# Mutating a minibinder against a polyketide cyclase

A tryptophan stood on a helix of the target, a polyketide cyclase from Gammaproteobacteria, with arginines just before it and a run of aromatic and leucine side chains just after. An 80-residue minibinder was varied against this site, and each candidate was compared with the incumbent, the best design up to that point. All structures and effects on binding were computed predictions, not measurements.

Target sequence: MTSKSSHHHHLVASADVVVDCSPDVAYRYAIDLDRFGDWFPGVQAICAADTLAVDEPGKTYLETVAIPLRGTRSVCVVLKTREPHRHFATEAEFPPLLPRMEMDFVAVEPQRCRVRWRMYSRSRRRWFRWLLLPLARRVMQRRATRAMTLLGRQLDGRRLPA

Starting binder: NEEFSAKGSIKFLKKMAEKFKAKGIEDEKYKELIDELLDLADESYEAIPDDPESEEGIRAYVDFAKRAIEILDELLAIAN

Structure prediction before any mutation:
């Protein structure tokens, strides 16, 4: 959000939650996308597709999503940027939506954190904005709101060694 | 807050197809694409609920929209 690039993207969904843990704990849990399916609705499976560190830009995952009437499909997700304990962003190669996810972690108190989840579409197609984006906003906003509730459940009271 | 209407979107697409037709471009592919788009809109209007909530309904709308986008892109390429 702070410097660049998202002004070319279309906001799809935004939700946040306040959790009873430090930003460090929230960030380290959330950036480990092997755990993404524990808190984000609609994820069938996700696993690392390389041996890079969990927070290393370039780390790649394969996410399996349910596609109605068609079964499941694998989607490549890449960690693009990170600011330790404050922010990270991923991008998925899932046309036509081409989602970019951004998460932000801000201390409200030493052991309370506001976690914000935002999803953008990287699509530059004008017809996508007219025909698909409104549906994407409707679907993903509901998922984002639920995801933040579930993430809060995973994080509240969590105490991990640094 | 929810402004999405599947039938509204399909109906508006049909009006766009009629506007492309009204341009009177003589290209045979252009005419064929317009006919395909009109058929797609008519079939989808009947098949897709206005506020699709089921996974089946959502997928039906997504399939409609993806094909419509392909056709619209081709129409614009020929018209330009």

Residues numbered above 80 belong to the target, and the others to the binder unless labelled otherwise. Initially, binder helix 1 lay against Trp127 and Trp130, helix 3 ran from the target's Pro68 loop past Leu132 to Trp127, and binder loops met Arg138.

1. The first candidate was Pro52Glu/Leu76Ile. Pro52, in a loop, grazed Arg138, while Leu76 on helix 3 rested against Trp127. All told, the variant was predicted to bind more weakly. Ile76 still met Trp127, but Glu52 found no steady partner, and Asp51 lost its salt bridge to Arg138 as Glu53 gained one to Arg142. Either the altered loop or isoleucine's poorer fit in a helix may have been responsible.

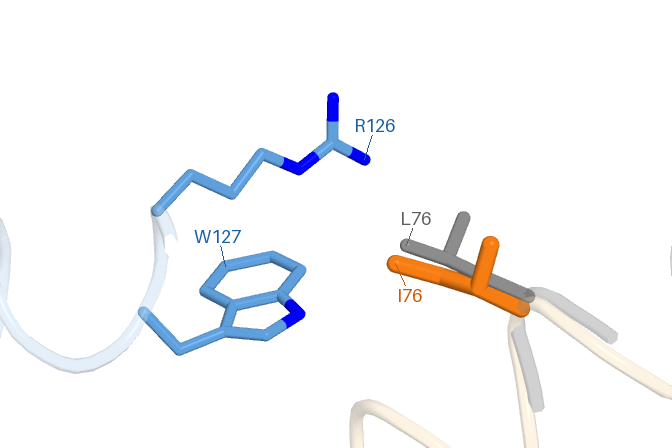
Leu76Ile beside target Arg126 and Trp127, with the old side chain gray, the new one orange and target residues blue. Each close-up shows one of several predicted models, with close polar atoms joined by dashes; the text follows the consensus of the predictions, so the two can differ.

2. Phe12Val replaced a helix 1 ring that leaned on Trp130. The mutation appeared inconsequential for predicted binding. Valine made no lasting target contact, which suggested that the ring's contribution was dispensable.

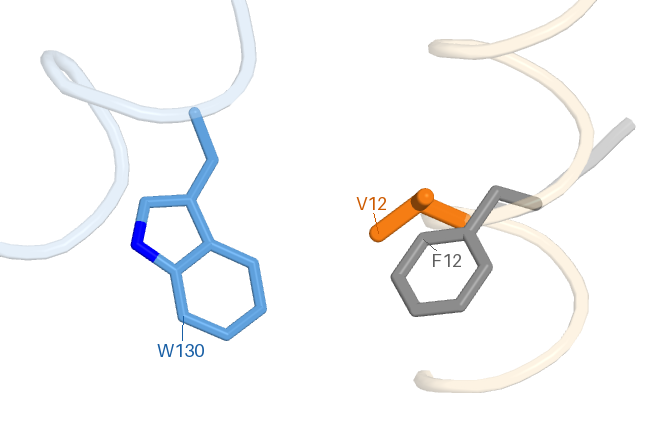
Phe12Val with target Trp130.

3. Glu2Asn/Leu13Ala changed a loop residue with no regular target partner and a helix 1 leucine that brushed Trp130. In the model, the pair likely left complex formation unaffected. Asn2 just reached Arg137 and Ala13 lost touch with the target. New packing of Phe12 and Phe20 on Trp127 may have offset losses that included the Asp73 hydrogen bond to it.

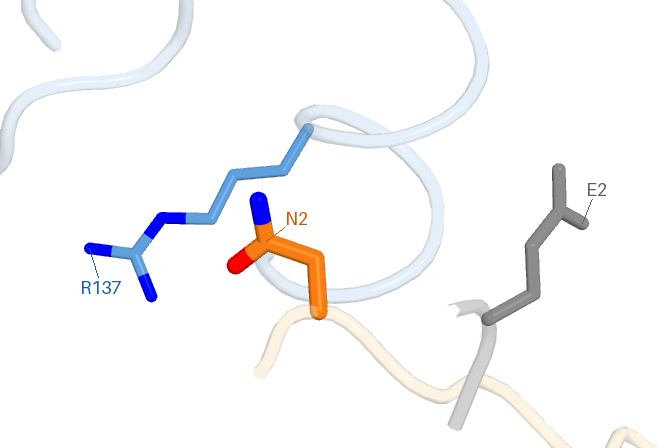
Glu2Asn near target Arg137, with the old binder laid onto the new pose.

4. Ala65Ser added a hydroxyl to a helix 3 residue seated against Leu132. Overall, the variant was expected to bind no differently. Serine kept that contact, probably being small enough for the same space, and Val62 met Leu132 as Ile69 left it.

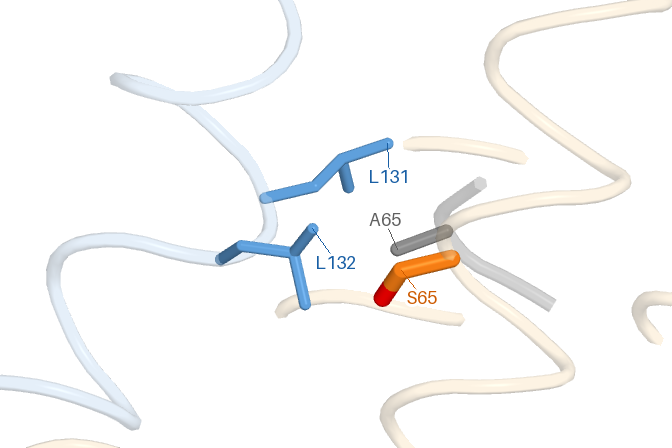
Ala65Ser with target Leu131 and Leu132.

5. Leu13Ile reshaped the side chain at the edge of Trp130. It appeared detrimental to modelled binding. Ile13 packed against Leu131, while the Asp51 bridge to Arg138 gave way to one between Glu53 and Arg142. These contacts offered no clear explanation, although branching close to the backbone may have suited helix 1 poorly.

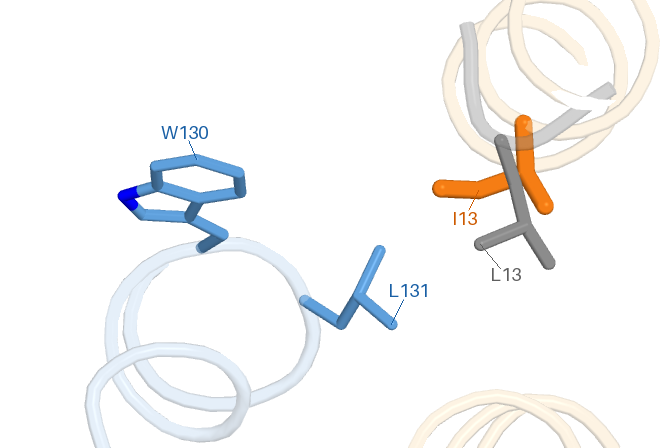
Leu13Ile with target Trp130 and Leu131.

6. Met16Leu/Ile69Leu altered residues that met Trp127 from helices 1 and 3, with Ile69 also touching Leu132. By the prediction, the pair likely disfavored complex formation severely. The binder could no longer be placed reliably, so its contacts could not be read. Both replacements were hydrophobic, which suggested that shape mattered, but neither could be blamed alone.

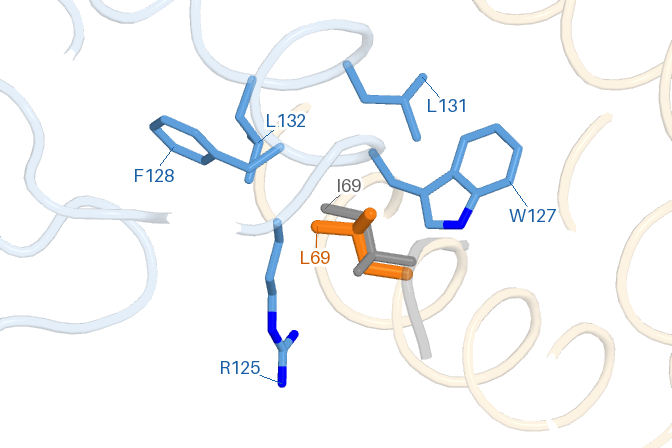
Ile69Leu among target Arg125, Trp127, Phe128, Leu131 and Leu132, with the variant laid onto the earlier design's pose.

7. Ala68Gly removed a helix 3 methyl group that only skimmed Leu131. On balance, the variant was computed to bind about as well as the incumbent, still the starting design. Glycine had no steady target contact, and the lost touch had presumably been worth little.

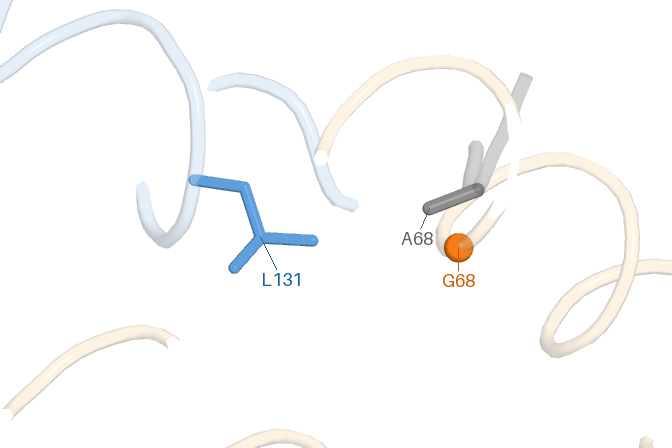
Ala68Gly with target Leu131.

8. Leu76Asp put an acid in place of the leucine resting on Trp127. It appeared beneficial to predicted binding, and the candidate became the incumbent. Asp76 still packed against Trp127, hydrogen-bonded to it in place of Asp73, and formed a salt bridge with Arg126. Phe12 and Phe20 also settled against Trp127. A carboxylate probably suited this spot because it could engage both the indole NH and the neighboring positive charge, as neither leucine nor isoleucine could.

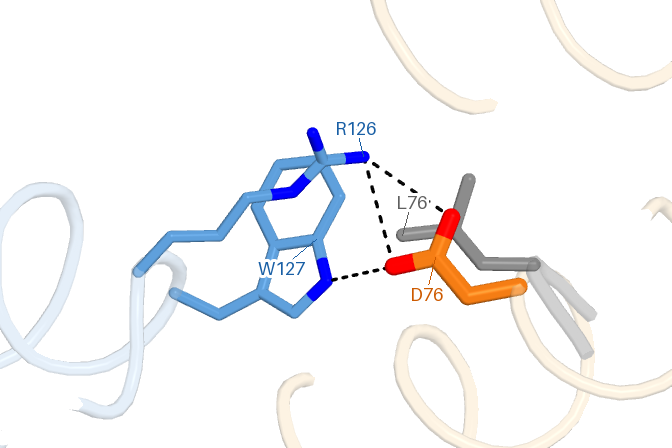
Leu76Asp with target Arg126 and Trp127.

9. Asp51Ser/Leu72Lys changed a loop acid paired with Arg138 and a helix 3 leucine lying against Trp127. The computation indicated that the pair likely disfavored complex formation. Ser51 held Arg138 by a hydrogen bond instead, and Lys72 still touched Trp127, but Asp76 lost its bridge to Arg126. Removing an acid and adding a base could each have been costly at this arginine-rich site.

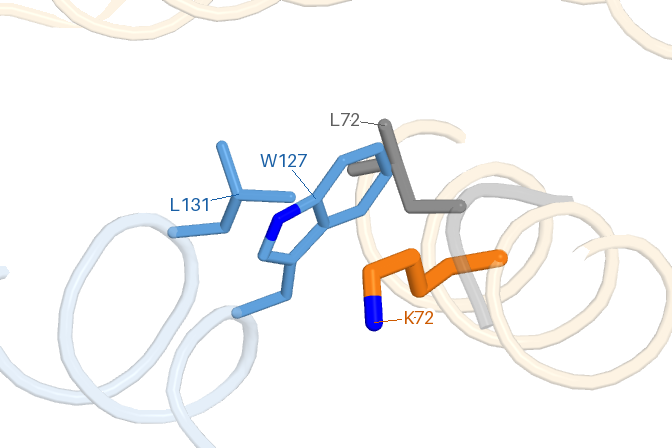
Leu72Lys with target Trp127 and Leu131.

10. Ser9Gly/Arg59Ala shortened a helix 1 serine that grazed Trp130 and Leu131, and a helix 3 arginine with no steady target contact in the incumbent. All told, the variant was predicted to bind more strongly, and both mutations were carried forward. Gly9 lightly touched Leu131, and Ala59 brushed target Pro68 and target Arg70, which explained little. Arg59 had lain near target Arg70 in the starting design, so reduced repulsion was plausible, though neither mutation was tested alone.

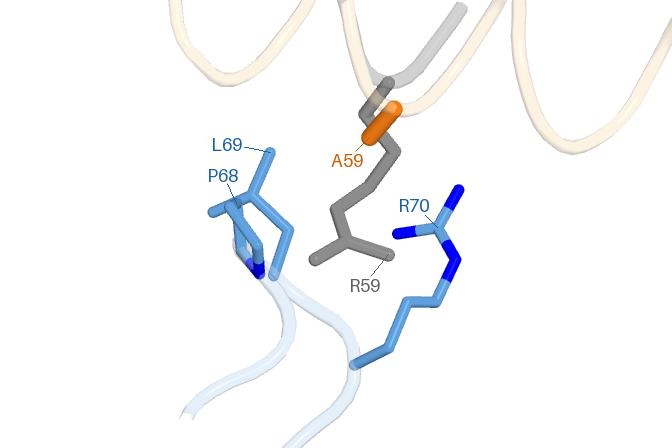
Arg59Ala with target residues Pro68, Leu69 and Arg70.

11. Ala65Val/Ile69Trp enlarged neighbors on helix 3. Both had packed against Leu131 and Leu132, and Ile69 also against Trp127 and Phe128. The pair appeared highly detrimental to modelled binding. Val65 retained its partners, but Trp69 kept only Trp127, which lost its packing with Phe20 and its hydrogen bond to Asp76. The added bulk probably disrupted a closely fitted patch.

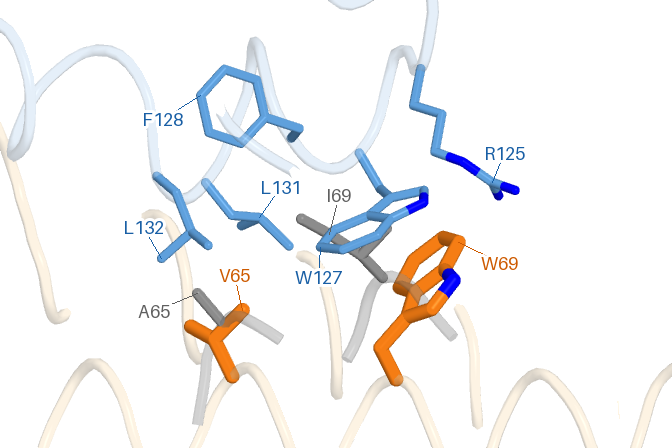
Ala65Val/Ile69Trp among target Arg125, Trp127, Phe128, Leu131 and Leu132.

12. Phe20Asn exchanged a helix 1 ring lying on Trp127 for a small amide. In the model, it likely disfavored complex formation by a wide margin. No dependable arrangement of the complex emerged. The ring may have been needed to cover Trp127, to hold the binder's helices together, or both.

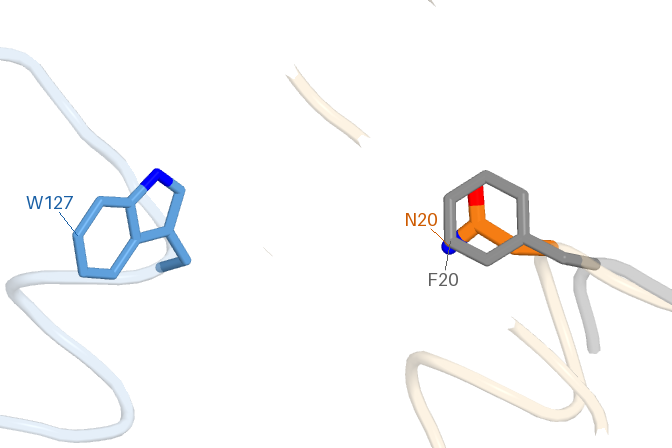
Phe20Asn with target Trp127.

13. Asp76Glu lengthened the acid that engaged Arg126 and Trp127. Taken as a whole, the variant was expected to bind no differently, and aspartate stayed. Glu76 reproduced the salt bridge, hydrogen bond and packing, suggesting that the carboxylate mattered more than its reach.

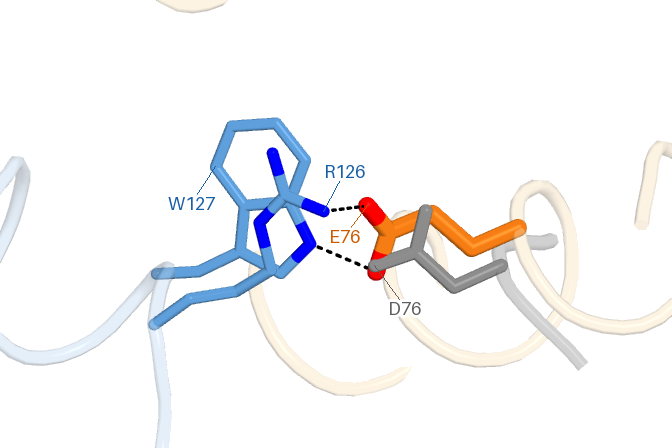
Asp76Glu with target Arg126 and Trp127.

14. Asp63Gly removed a helix 3 side chain that formed a salt bridge with target Arg70, on a strand. It appeared detrimental to predicted binding. The bridge vanished, and Glu55 parted from target Pro68. The charge pair had probably anchored this end of the helix, which glycine may also have loosened.

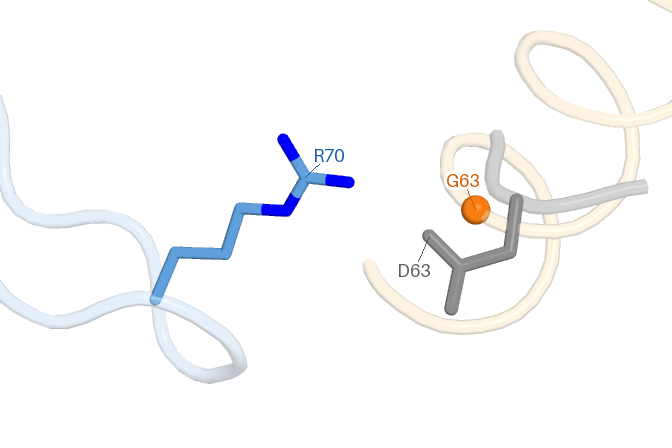
Asp63Gly with target Arg70.

15. Leu13Ala/Lys66Leu changed a leucine that by then had no steady target contact and a helix 3 lysine that just reached Pro96 and Leu132. By the prediction, the pair likely favored complex formation, and both mutations entered the incumbent. Leu66 packed against Pro96 and Leu132, while Ala13 grazed Leu131 and Phe12 settled onto it. Better nonpolar packing by Leu66 was a plausible cause, although Leu13Ala, earlier part of a neutral pair, could also have contributed.

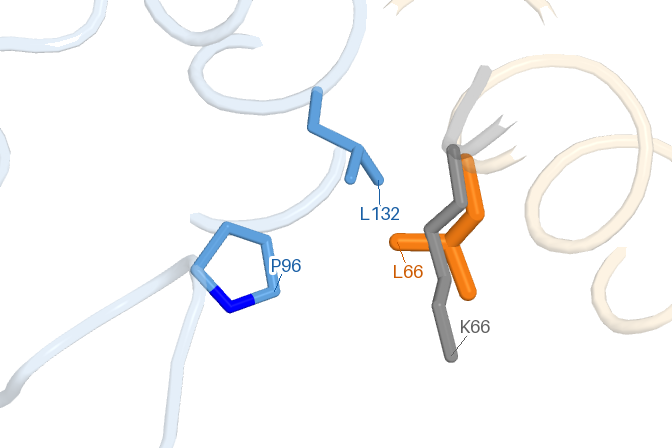
Lys66Leu with target Pro96 and Leu132.

16. Leu72Gly stripped away a helix 3 side chain that lay against Trp127. All told, the variant was computed to bind more strongly, and it became the incumbent. The Gly72 backbone hydrogen-bonded to Trp127, Met16 reached Trp130, and Tyr61 and Phe64 packed against Leu131. Phe12 left Trp127 and Leu131, and Asp51 lost its bridge to Arg138. Glycine probably let the tryptophan approach the main chain more closely than leucine or lysine had allowed.

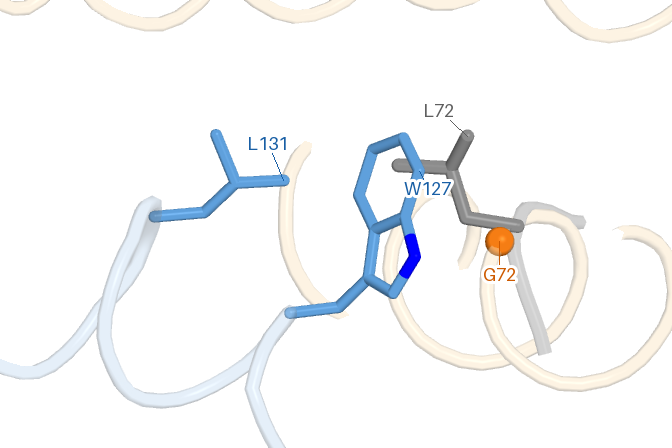
Leu72Gly with target Trp127 and Leu131.

This last incumbent was the best design overall. It carried Ser9Gly/Leu13Ala/Arg59Ala/Lys66Leu/Leu72Gly/Leu76Asp, had a confidently modelled interface, and was predicted to bind far better than the start.

Final binder: NEEFSAKGGIKFAKKMAEKFKAKGIEDEKYKELIDELLDLADESYEAIPDDPESEEGIAAYVDFALRAIEIGDELDAIAN

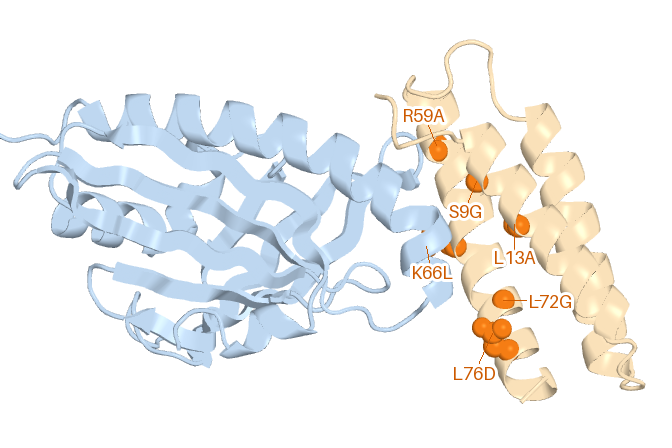
The whole final complex, with the target pale blue, the binder pale orange and side chains that differ from the start as orange spheres.

The predictions favored, above all, a close fit around target Trp127. The binder supplied hydrophobic Met16, Phe20 and Ile69, an accessible backbone at Gly72, and an acid at position 76, either aspartate or glutamate, that also paired with Arg126. Alongside, Tyr61 and Phe64 covered Leu131, a small residue at position 65 met Leu132, nonpolar Leu66 lay on Pro96, and Phe4 rested on Pro134 and Leu135.

Around that core, the predictions favored acids facing the target's arginines: Asp63 for target Arg70, Glu70 and Asp73 for Arg125, and Glu53 for Arg138 and Arg142, although of these only Asp63 was tested. They argued against asparagine at position 20, glycine at 63 and isoleucine at 13. With less certainty, because the mutations came in pairs, they also argued against positive charge at 59 or 72 and against reshaping or substantially enlarging the side chains at 16, 65 and 69.